Biochemist: Let's set the scene. The target is a bacterial peptidylprolyl isomerase, a member of an enzyme family that speeds the flipping of peptide bonds next to proline. Its sequence is: MSQVRASHILLMYKGSMRSTATRSKDEALQQITDLKSQIDSGADFADLARKHSDCPSSRSGGDLGSFGKGQMVKPFEDATYSMEVGHTSGIVETDFGYHLIQRTG
The binder is an antibody Fv, VH plus VL, and the starting design is: VH: EVQLVESGGGLVQPGGSLRLSCAASGFTLSDYIIHWVRQAPGKGLEWVASIKSSLGSTSYADSVKGRFTISADTSKNTAYLQMNSLRAEDTAVYYCARESQTPDYFYFDYWGQGTLVTVSS VL: DIQMTQSPSSLSASVGDRVTITCRASQSIGIELAWYQQKPGKAPKLLIYSATTLQSGVPSRFSGSRSGTDFTLTISSLQPEDFATYYCQQSKWLSPGRITFGQGTKVEIK

Backbone model:
């Protein structure tokens, strides 16, 4: 299967997969919505990922590199494969929390 | 003291079923991801399945998908592995292990002592 | 899936020897690697996590290091209790539980 490349911002909440976050699910949704608005207004995706993302990839501006089918949780995979390179998704929910995904390849 | 104790192993014929238990103490099972890892005699470690019971989230290795079901009973602080359609290659010591809770990385910080499953005619 | 190629598959060594064991990841995993020790009939025991950090209670003769996708477990002066099998493990943090182990390295008495 063909590979894709993506970056993301993840906000976790208390009780989400692998989370040590203390924010509630509602708070995570509000905060990721605010980040989406900032991106839509021209904020740099990688800067926001470094500042806010709960994923270890935050250290690399959210860059996850390349992956194929079966290598990410299904909602993340589906969102990435369905969008054009250079585009940023809406808010994607997985067991880990809420994501903004930018397809980079 | 964190402990994991497996039980339910034994001898079973090919095509049979067996249910393993992993009783947890010293921590709340639903706060952690619990894994089953197996080791065939004289072989290495193979991950089998995982559960985050508070989310109802499960994951399975391709070799067991459709045959094994991981579950938990939070009132008993116990995880289970229901093994159906057993094959000779499922013969192994089955360990239950707890995933660490760190913001960046995970590893198995506590393991049970294992329970032997033998699938033989 | 990320493949972990562990070498050697076995080695013979004497008490006091310096022992090195390597794992190579098939793609970049950063520092998302752990090392386990397993003695016959026993469950694996965590030695090192995050590639280089010793687990509490692990003797300082154990150390881990990383160079790119190559990871090394070193025992600076082998002790009788260190004769065991060693496994590396990669973690796929954002993956649905797809965990892989190296094939193992058996350290035997020469």
């Amino acid at each position: 299967m063909s590979q894709v490349r993506a970056s993301h911002i993840l906000l976790m909440y208390k009780g989400s997969m692998r989370s040590t976050a203390t924010r509630s699910k509602d708070e995570a949704l509000q905060q990721i919505t605010d980040l989406k608005s900032q991106i839509d207004s021209g904020a740099d995706f990688a800067d926001l990922a470094r500042k806010h993302s709960d994923c270890p990839s935050s250290r690399s501006g959210g860059d996850l590199g390349s992956f194929g089918k079966g290598q990410m949780v299904k909602p993340f995979e589906d969102a990435t494969y369905s969008m054009e390179v250079g585009h940023t998704s809406g808010i994607v929910e997985t067991d880990f929390g809420y994501h903004l995904i930018q397809r980079t390849g | 003291e964190v402990q994991l104790v497996e039980s339910g192993g034994g001898l079973v014929q090919p095509g049979g079923s067996l249910r393993l238990s992993c009783a947890a103490s010293g921590f709340t099972l639903s706060d952690y991801i619990i894994h089953w890892v197996r080791q065939a005699p004289g072989k290495g470690l193979e991950w089998v399945a995982s559960i985050k019971s508070s989310l109802g989230s499960t994951s399975y290795a391709d070799s067991v998908k459709g045959r094994f079901t991981i579950s938990a009973d939070t009132s008993k602080n116990t995880a289970y592995l229901q093994m159906n359609s057993l094959r000779a290659e499922d013969t192994a010591v089955y360990y239950c292990a707890r995933e660490s809770q760190t913001p960046d990385y995970f590893y198995f910080d506590y393991w049970g002592q294992g329970t032997l499953v033998t699938v033989s005619s | 899936d990320i493949q972990m190629t562990q070498s050697p598959s076995s080695l013979s060594a004497s008490v006091g020897d310096r022992v090195t064991i390597t794992c190579r990841a098939s793609q970049s995993i950063g520092i998302e690697l752990a090392w386990y020790q397993q003695k016959p009939g026993k469950a694996p025991k965590l030695l090192i996590y995050s590639a280089t950090t010793l687990q509490s209670g692990v003797p300082s003769r154990f150390s881990g290091s990383r160079s790119g996708t190559d990871f090394t477990l070193t025992i600076s002066s082998l002790q009788p209790e260190d004769f065991a099998t060693y496994y590396c493990q990669q973690s796929k943090w954002l993956s649905p539980g797809r965990i892989t182990f190296g094939q193992g390295t058996k350290v035997e008495i020469k």
How does it sit?

Structural biologist: Residues are counted straight along each chain, not by an antibody scheme. In the model, VH covers the target's loop around Met17 and Arg18. VH Ile33, Lys52 and Leu55 pack on Met17, Glu99 forms a salt bridge with Arg18, and Phe106 packs on Arg18 too. VH Ser57 hydrogen-bonds to target Asp95, while VH Asp104 and Tyr105 both engage target Arg59. On the VL side, Trp93 lies over Leu10, Met12, Arg18, Cys55 and Pro56, and Leu94 fills a greasy pocket of His8, Leu64, Met72 and target Phe96. VL Pro96 packs on Met72 and Val73.

Biochemist: And how much of this is measured?

Structural biologist: None of it. The structures are modelled, and the effects on binding are predictions from scoring those modelled interfaces.

Biochemist: First mutant: VH P103V with VH F106D. Would these edits likely compromise the binder's hold on the target?

Structural biologist: Yes, they are predicted to weaken it, so the starting design stays the incumbent. Pro103 only grazes Thr20, Asp54 and Pro56, whereas Phe106 packs on Arg18. The model settles on no reliable placement for either new residue. Losing the aromatic ring at 106 may matter, but the two edits came together.

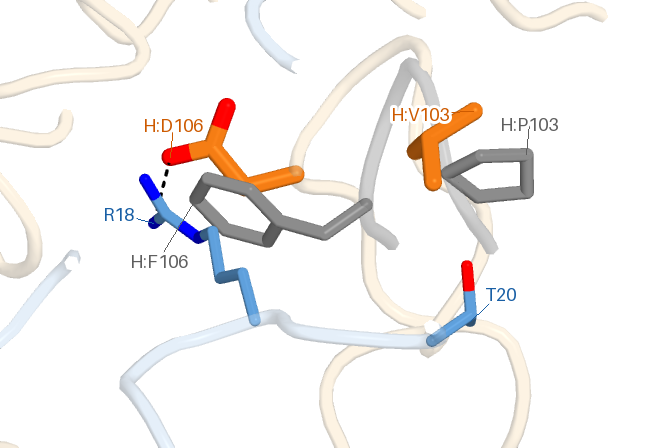
VH P103V and F106D near target Arg18 and Thr20, with the old side chains in gray, the new ones in orange and the target in blue. The close-ups each come from a single predicted structure, whose polar contacts are dashed; the description keeps to bonds found in a majority of the models.

Biochemist: Next, from the same incumbent, VH E99W alone. Does it raise binding?

Structural biologist: It doesn't; predicted binding drops, and the edit is not kept. Glu99 holds Arg18 through a salt bridge, and Trp99 has no dependable pose. Tryptophan carries no charge to pair with the arginine, which probably explains the loss.

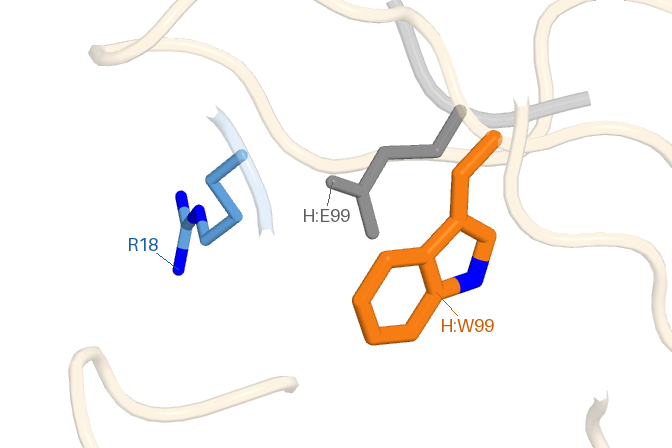
VH E99W beside target Arg18.

Biochemist: Now three edits at once: VH E99K, VH D104S and VL S95Y. Would you expect them to loosen the hold?

Structural biologist: Yes, and by a large margin in the prediction; the incumbent stands. Two salt bridges are at stake, Glu99 with Arg18 and Asp104 with Arg59, plus a hydrogen bond from VL Ser95 to the backbone of Gln71. None of the replacements is placed with confidence. Lysine would set positive against positive at Arg18, a likely contributor, though the mutant can't divide the blame.

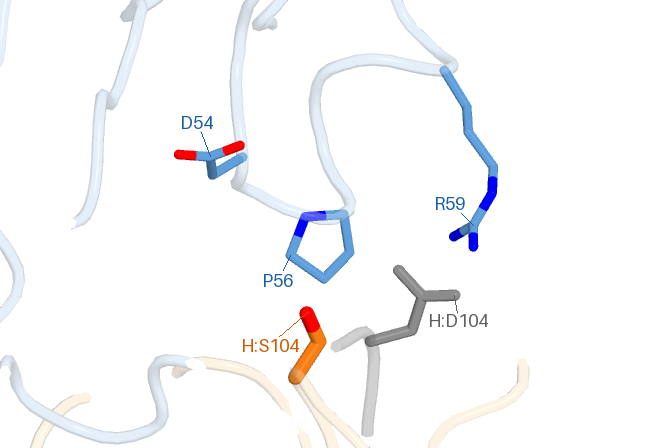
VH D104S, laid onto the earlier design's pose, near target Asp54, Pro56 and Arg59.

Biochemist: If a mutant carried VH I33V, VH T102S and VH F106M, would it lose grip on the target?

Structural biologist: No, its predicted grip stays about the same, so the incumbent is unchanged. Val33 merely brushes Met17, where Ile33 packs on both Met17 and Arg18. Met106 still packs on Arg18, as Phe106 does, and Ser102 stays at the edge of Arg18. VH Asp104 gains packing on Pro56, while VL Trp93 loses its backbone hydrogen bond to Arg18. Those gains and losses may simply offset each other.

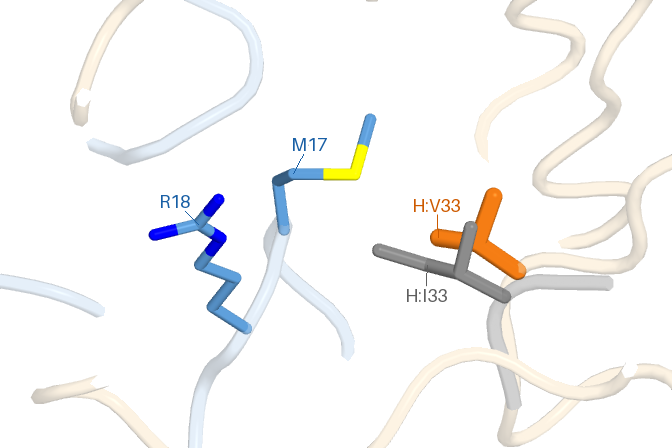
VH I33V at target Met17 and Arg18.

Biochemist: Briefly: VH I33E plus VH Y105W, and binding?

Structural biologist: Predicted to be impaired; neither edit is carried forward. Ile33 packs on Met17 and Arg18, and Tyr105 hydrogen-bonds to Arg59. The model can't place Glu33 or Trp105 reliably. A charged side chain is a poor partner for greasy Met17, which may be part of the trouble.

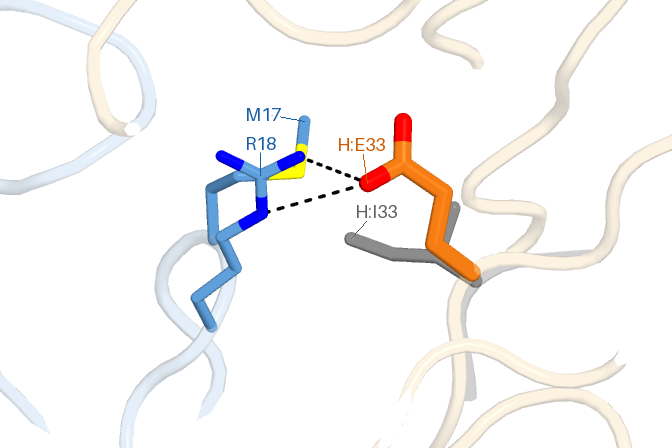
VH I33E at target Met17 and Arg18.

Biochemist: Over to VL, with G30I on its own. After this edit, is binding to the target going down?

Structural biologist: No, it is predicted to go up, and the G30I mutant becomes the incumbent. Gly30 has no steady contact with the target, but Ile30 packs on Ser57 and Leu64, and neighbouring Ile29 now reaches Leu64 as well. VL Trp93 gives up its contacts with Arg18. The likeliest gain is the new greasy surface against Leu64.

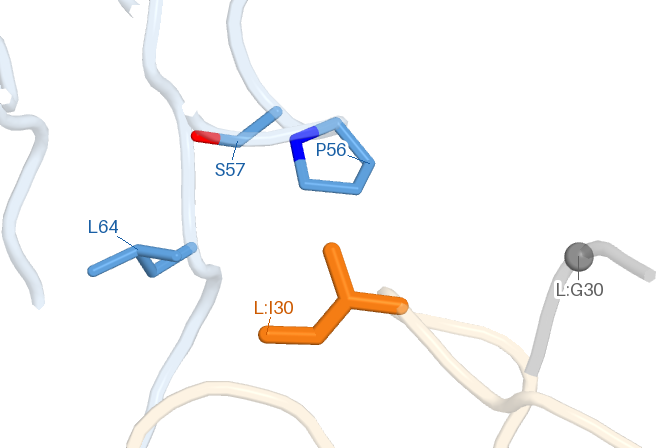
VL G30I near target Pro56, Ser57 and Leu64, with the old binder laid onto the new pose.

Biochemist: On that background, VH I33Y with VL P96I. Would they likely compromise the hold?

Structural biologist: Yes, severely, according to the prediction; the incumbent stays. Ile33 packs on Met17 and Arg18, and Pro96 packs on Met72. Both replacements lack a trustworthy pose. Tyrosine is larger than isoleucine and may not fit at 33, but P96I could be equally responsible.

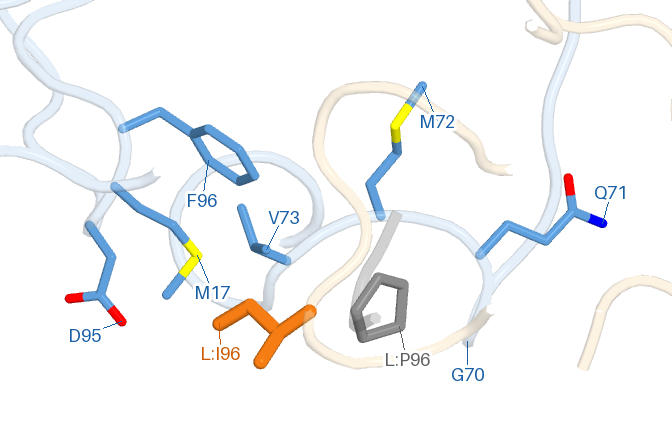
VL P96I among target Met17, Gly70, Gln71, Met72, Val73, Asp95 and Phe96.

Biochemist: Say whether VH I33R with VH L55Y raises binding.

Structural biologist: It doesn't; the predicted loss is large, and neither edit is kept. Ile33 and Leu55 both pack on Met17, with Ile33 also on Arg18. Neither new residue is placed with confidence. Arg33 would bring a positive charge towards the target's own Arg18, a plausible problem, though the pair leaves each edit's share open.

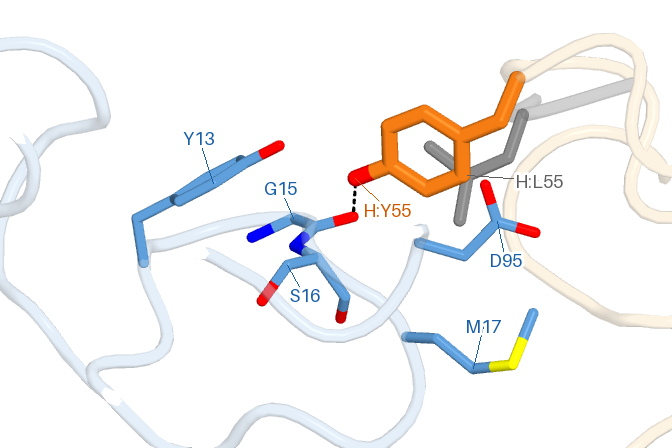
VH L55Y near target Tyr13, Gly15, Ser16, Met17 and Asp95.

Biochemist: Would you expect VH I33V with VH F106S to loosen the hold?

Structural biologist: Yes, it is predicted to loosen, and the incumbent remains. Val33 just skims Met17, and Ser106 has little more than a glancing touch on Arg18, where Phe106 packs. VL Gln27 gains a hydrogen bond to Gln71, but VL Ile29 and Leu94 both lose their packing on Leu64. Serine is small and polar, so it probably covers Arg18 poorly.

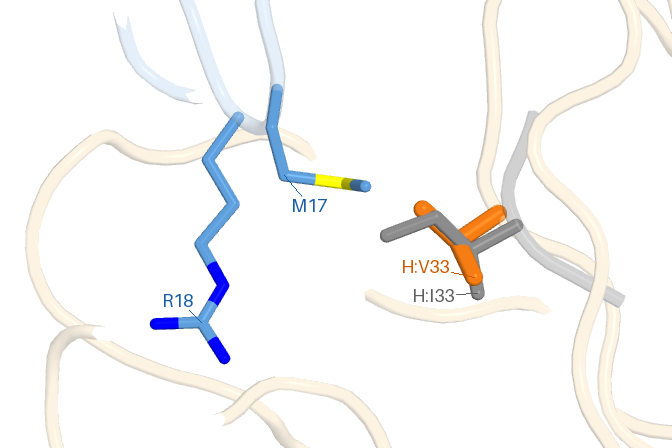
VH I33V at target Met17 and Arg18, from the mutant that also carries F106S.

Biochemist: If VH L55Y were made alone, would the mutant lose grip?

Structural biologist: Yes, its grip is predicted to loosen greatly, and the incumbent keeps Leu55. This time the effect belongs to the one edit. Leu55 packs on Met17, while Tyr55 finds no reliable pose. Tyrosine is bulkier and carries a polar hydroxyl, so it may not fit where leucine does.

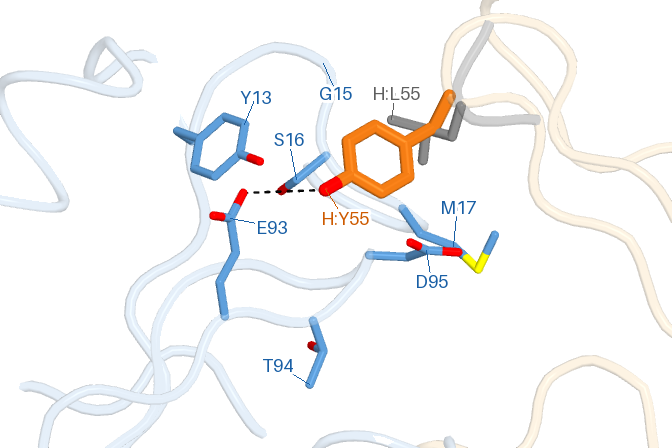
VH L55Y near target Tyr13, Gly15, Ser16, Met17, Glu93, Thr94 and Asp95.

Biochemist: Briefly: VH L55I, VH D104N and VL L94Y together, and binding?

Structural biologist: Predicted to be impaired, so the incumbent stands. Leu55 packs on Met17, and Asp104 has no steady contact in this incumbent. VL Leu94 packs on His8, Leu64, Met72, Phe76 and Phe96 and shares a backbone hydrogen bond with Val73. No replacement has a dependable placement. Tyrosine's extra bulk and hydroxyl may suit that greasy pocket badly, but the edits aren't separated.

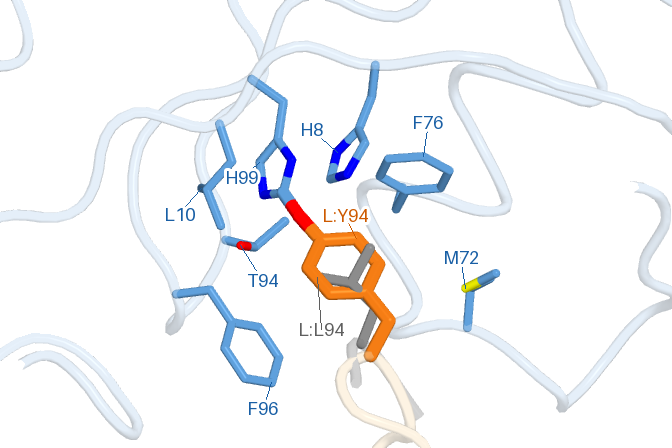
VL L94Y among target His8, Leu10, Met72, Phe76, Thr94, Phe96 and His99.

Biochemist: Next, VH L55F, VH P103D and VL L94R. After these edits, is binding going down?

Structural biologist: Yes, far down in the prediction; none is carried forward. They replace Leu55 on Met17, Pro103 on Thr20, and Leu94 in its greasy pocket, and the model is sure of none of the new positions. A charged arginine among Leu64, Met72 and the target's phenylalanines looks unfavourable, though its share can't be isolated.

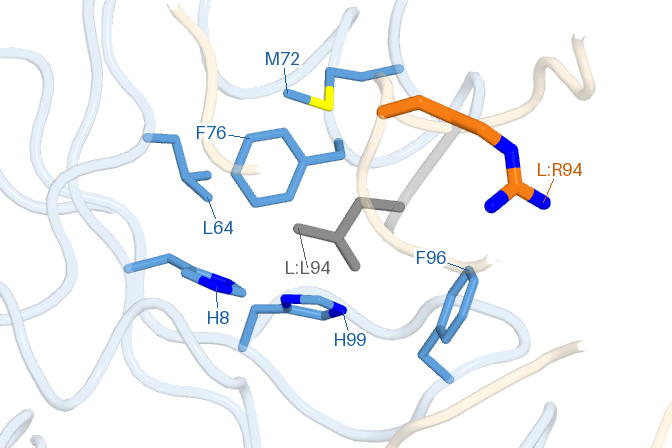
VL L94R, laid onto the earlier design's pose, near target His8, Leu64, Met72, Phe76, Phe96 and His99.

Biochemist: Would VH S57P, VL I29K and VL K92H likely compromise the hold?

Structural biologist: Yes, with a large predicted loss; the incumbent is unchanged. Ser57 hydrogen-bonds to Asp95, Ile29 packs on Leu64, and Lys92 hardly reaches Met72. None of the new residues is confidently posed. Proline's side chain can't replace serine's hydrogen bond, which may contribute.

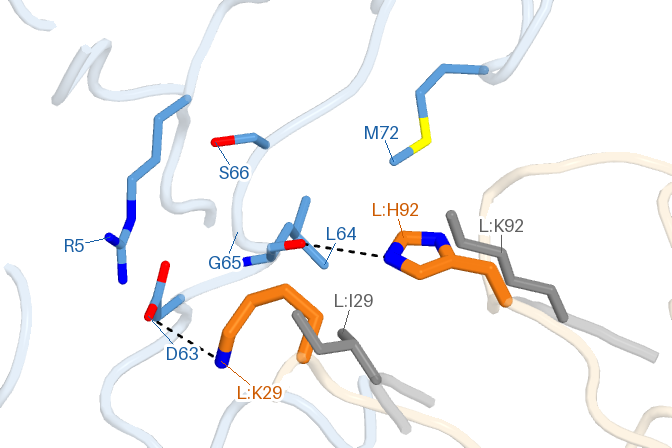
VL I29K and K92H near target Arg5, Asp63, Leu64, Gly65, Ser66 and Met72.

Biochemist: Say whether VH E99Y, VL I29V and VL W93A raise binding.

Structural biologist: They don't; binding is predicted to fall far, and the incumbent stays. Glu99 has its salt bridge with Arg18, Ile29 packs on Leu64, and Trp93 covers Met12, Pro56 and Phe96. All three replacements lack a reliable pose. Alanine is too small to cover what tryptophan does, one likely factor among three edits.

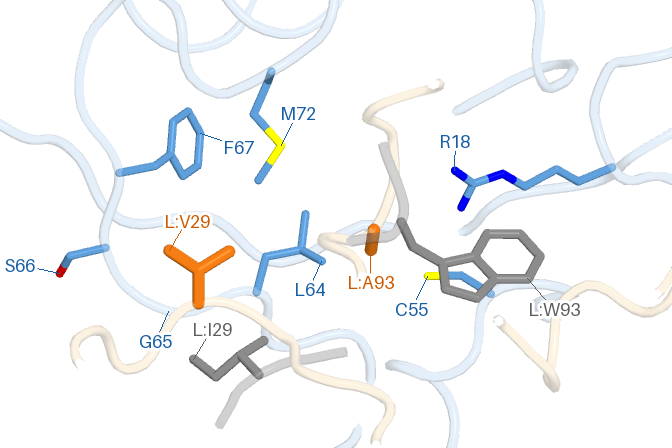
VL W93A and I29V near target Arg18, Cys55, Leu64, Gly65, Ser66, Phe67 and Met72.

Biochemist: Would you expect VH S57Y with VH P103K to loosen the hold?

Structural biologist: No, the prediction is a tighter hold, and both edits enter the new incumbent. Ser57's hydrogen bond to Asp95 gives way to Tyr57 packing on Met17. Pro103 packs on Thr20, while Lys103 only skims Thr20 and Asp54. Elsewhere, VL Gln27 hydrogen-bonds to Gln71, Lys92 gains a backbone hydrogen bond to Arg18, and Trp93 packs on Leu10. VH Ile33 loses Arg18 and VL Ile29 loses Leu64. Tyrosine's larger surface on Met17 may help, but the credit is shared.

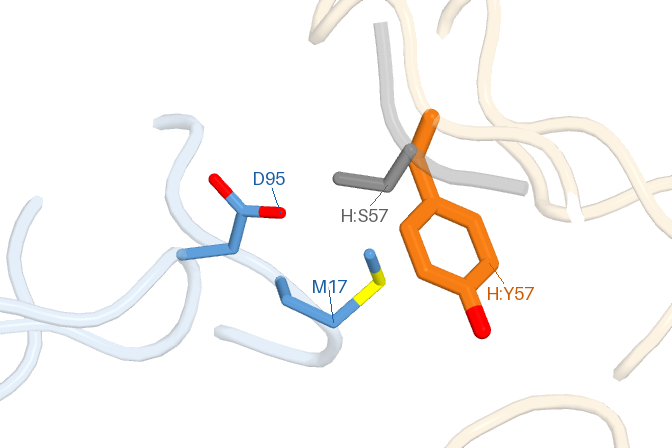
VH S57Y near target Met17 and Asp95.

Biochemist: From there, if VL I31D and VL W93F were made, would the mutant lose grip?

Structural biologist: No, its grip is predicted to tighten, and both edits are carried forward. Ile31 has no steady contact, whereas Asp31 forms a salt bridge with Arg59. Phe93 keeps Trp93's packing on Met12, Cys55, Pro56 and Phe96 and its backbone hydrogen bond to Arg18; it adds packing on Arg18 and drops Leu10. VL Ile29 loses Phe67 and Met72, and Ile30 loses Ser57. The new charge pairing is a plausible source of the gain, not an isolated one.

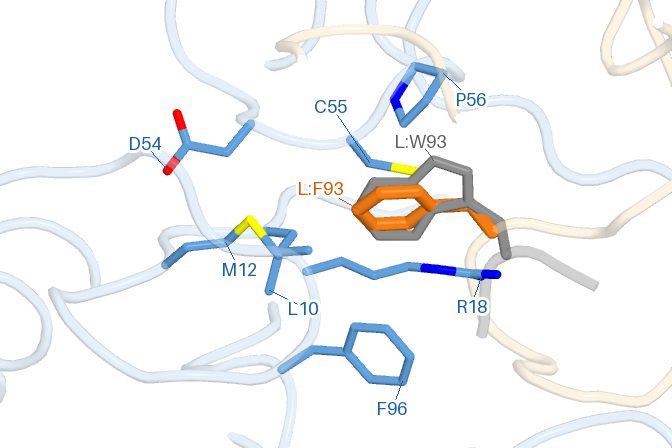
VL W93F among target Leu10, Met12, Arg18, Asp54, Cys55, Pro56 and Phe96.

Biochemist: Briefly: VH Y57K, VH Q101R and VL P96F, and binding?

Structural biologist: Improved by a large margin, in the prediction, and all three edits are kept. Lys57 still packs on Met17 and adds a salt bridge with Asp95. Arg101 hydrogen-bonds to the backbone of Ser19, where Gln101 only brushes Ser19 and Thr20. VL Phe96 packs on Met17, though Pro96's contact with target Phe96 goes. VH Tyr105 now packs on Pro56 and hydrogen-bonds to the backbone of Ser57, and VL Ile2 packs on Gln71. Against that, VL Asp31 loses Arg59, Lys92 its backbone hydrogen bond, and Phe93 its contact with target Phe96. Lysine's charge opposite Asp95 probably helps, but three edits share the gain.

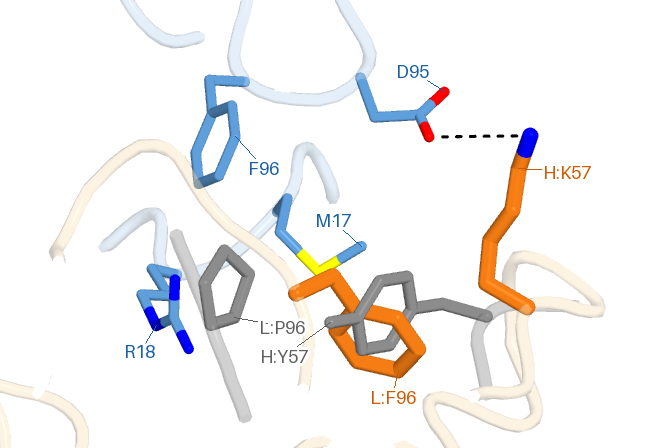
VL P96F and VH Y57K near target Met17, Arg18, Asp95 and Phe96.

Biochemist: So which design comes out on top?

Structural biologist: This last mutant, predicted to bind far better than the start. It carries VH S57K, Q101R and P103K, and VL G30I, I31D, W93F and P96F. Its sequence is: VH: EVQLVESGGGLVQPGGSLRLSCAASGFTLSDYIIHWVRQAPGKGLEWVASIKSSLGKTSYADSVKGRFTISADTSKNTAYLQMNSLRAEDTAVYYCARESRTKDYFYFDYWGQGTLVTVSS VL: DIQMTQSPSSLSASVGDRVTITCRASQSIIDELAWYQQKPGKAPKLLIYSATTLQSGVPSRFSGSRSGTDFTLTISSLQPEDFATYYCQQSKFLSFGRITFGQGTKVEIK

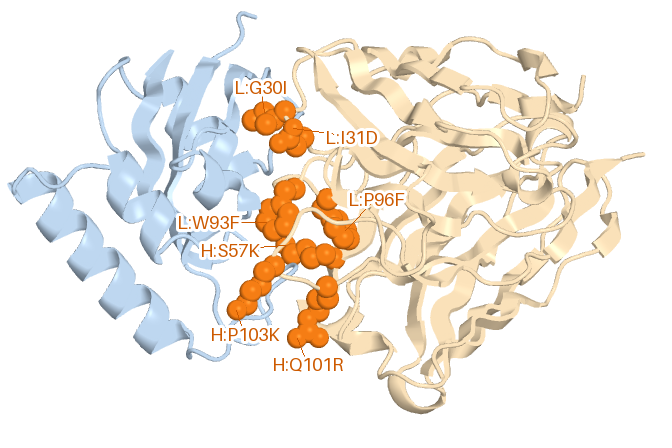
The whole final complex, target in pale blue and binder in pale orange, with the side chains that differ from the start as orange spheres.

Biochemist: What, then, does this target want from a binder?

Structural biologist: The predictions favor a greasy patch over Met17, ringed by well-matched charges. At VH 55, keep leucine: tyrosine alone is costly, and isoleucine and phenylalanine appear only in losing combinations. At VH 33, isoleucine is the safe choice. Valine is tolerated in one combination but not another, and glutamate, arginine and tyrosine all sit in losing ones.

Biochemist: And the charges?

Structural biologist: Keep an acid at VH 99 for Arg18; tryptophan alone weakens the hold. Asp104 pairs with Arg59 in the final model, and mutants replacing it do worse, though never singly. Lysine at VH 57 suits Asp95, and arginine at VH 101 can reach the backbone of Ser19, but both arrived in one step.

Biochemist: Which positions need bulk?

Structural biologist: VH 106 needs a sizeable greasy side chain over Arg18: methionine holds level in its combination, while aspartate and serine appear in weaker mutants. On VL, isoleucine at 30 helps by itself, against Leu64. Leucine at 94 fits its pocket, with tyrosine and arginine both in losing sets. An aromatic at 93 looks right and alanine doesn't, while phenylalanine at 96 is promising but unisolated. Above all, avoid charge or polar bulk facing Met17 or the Leu64 pocket, and positive charge facing Arg18.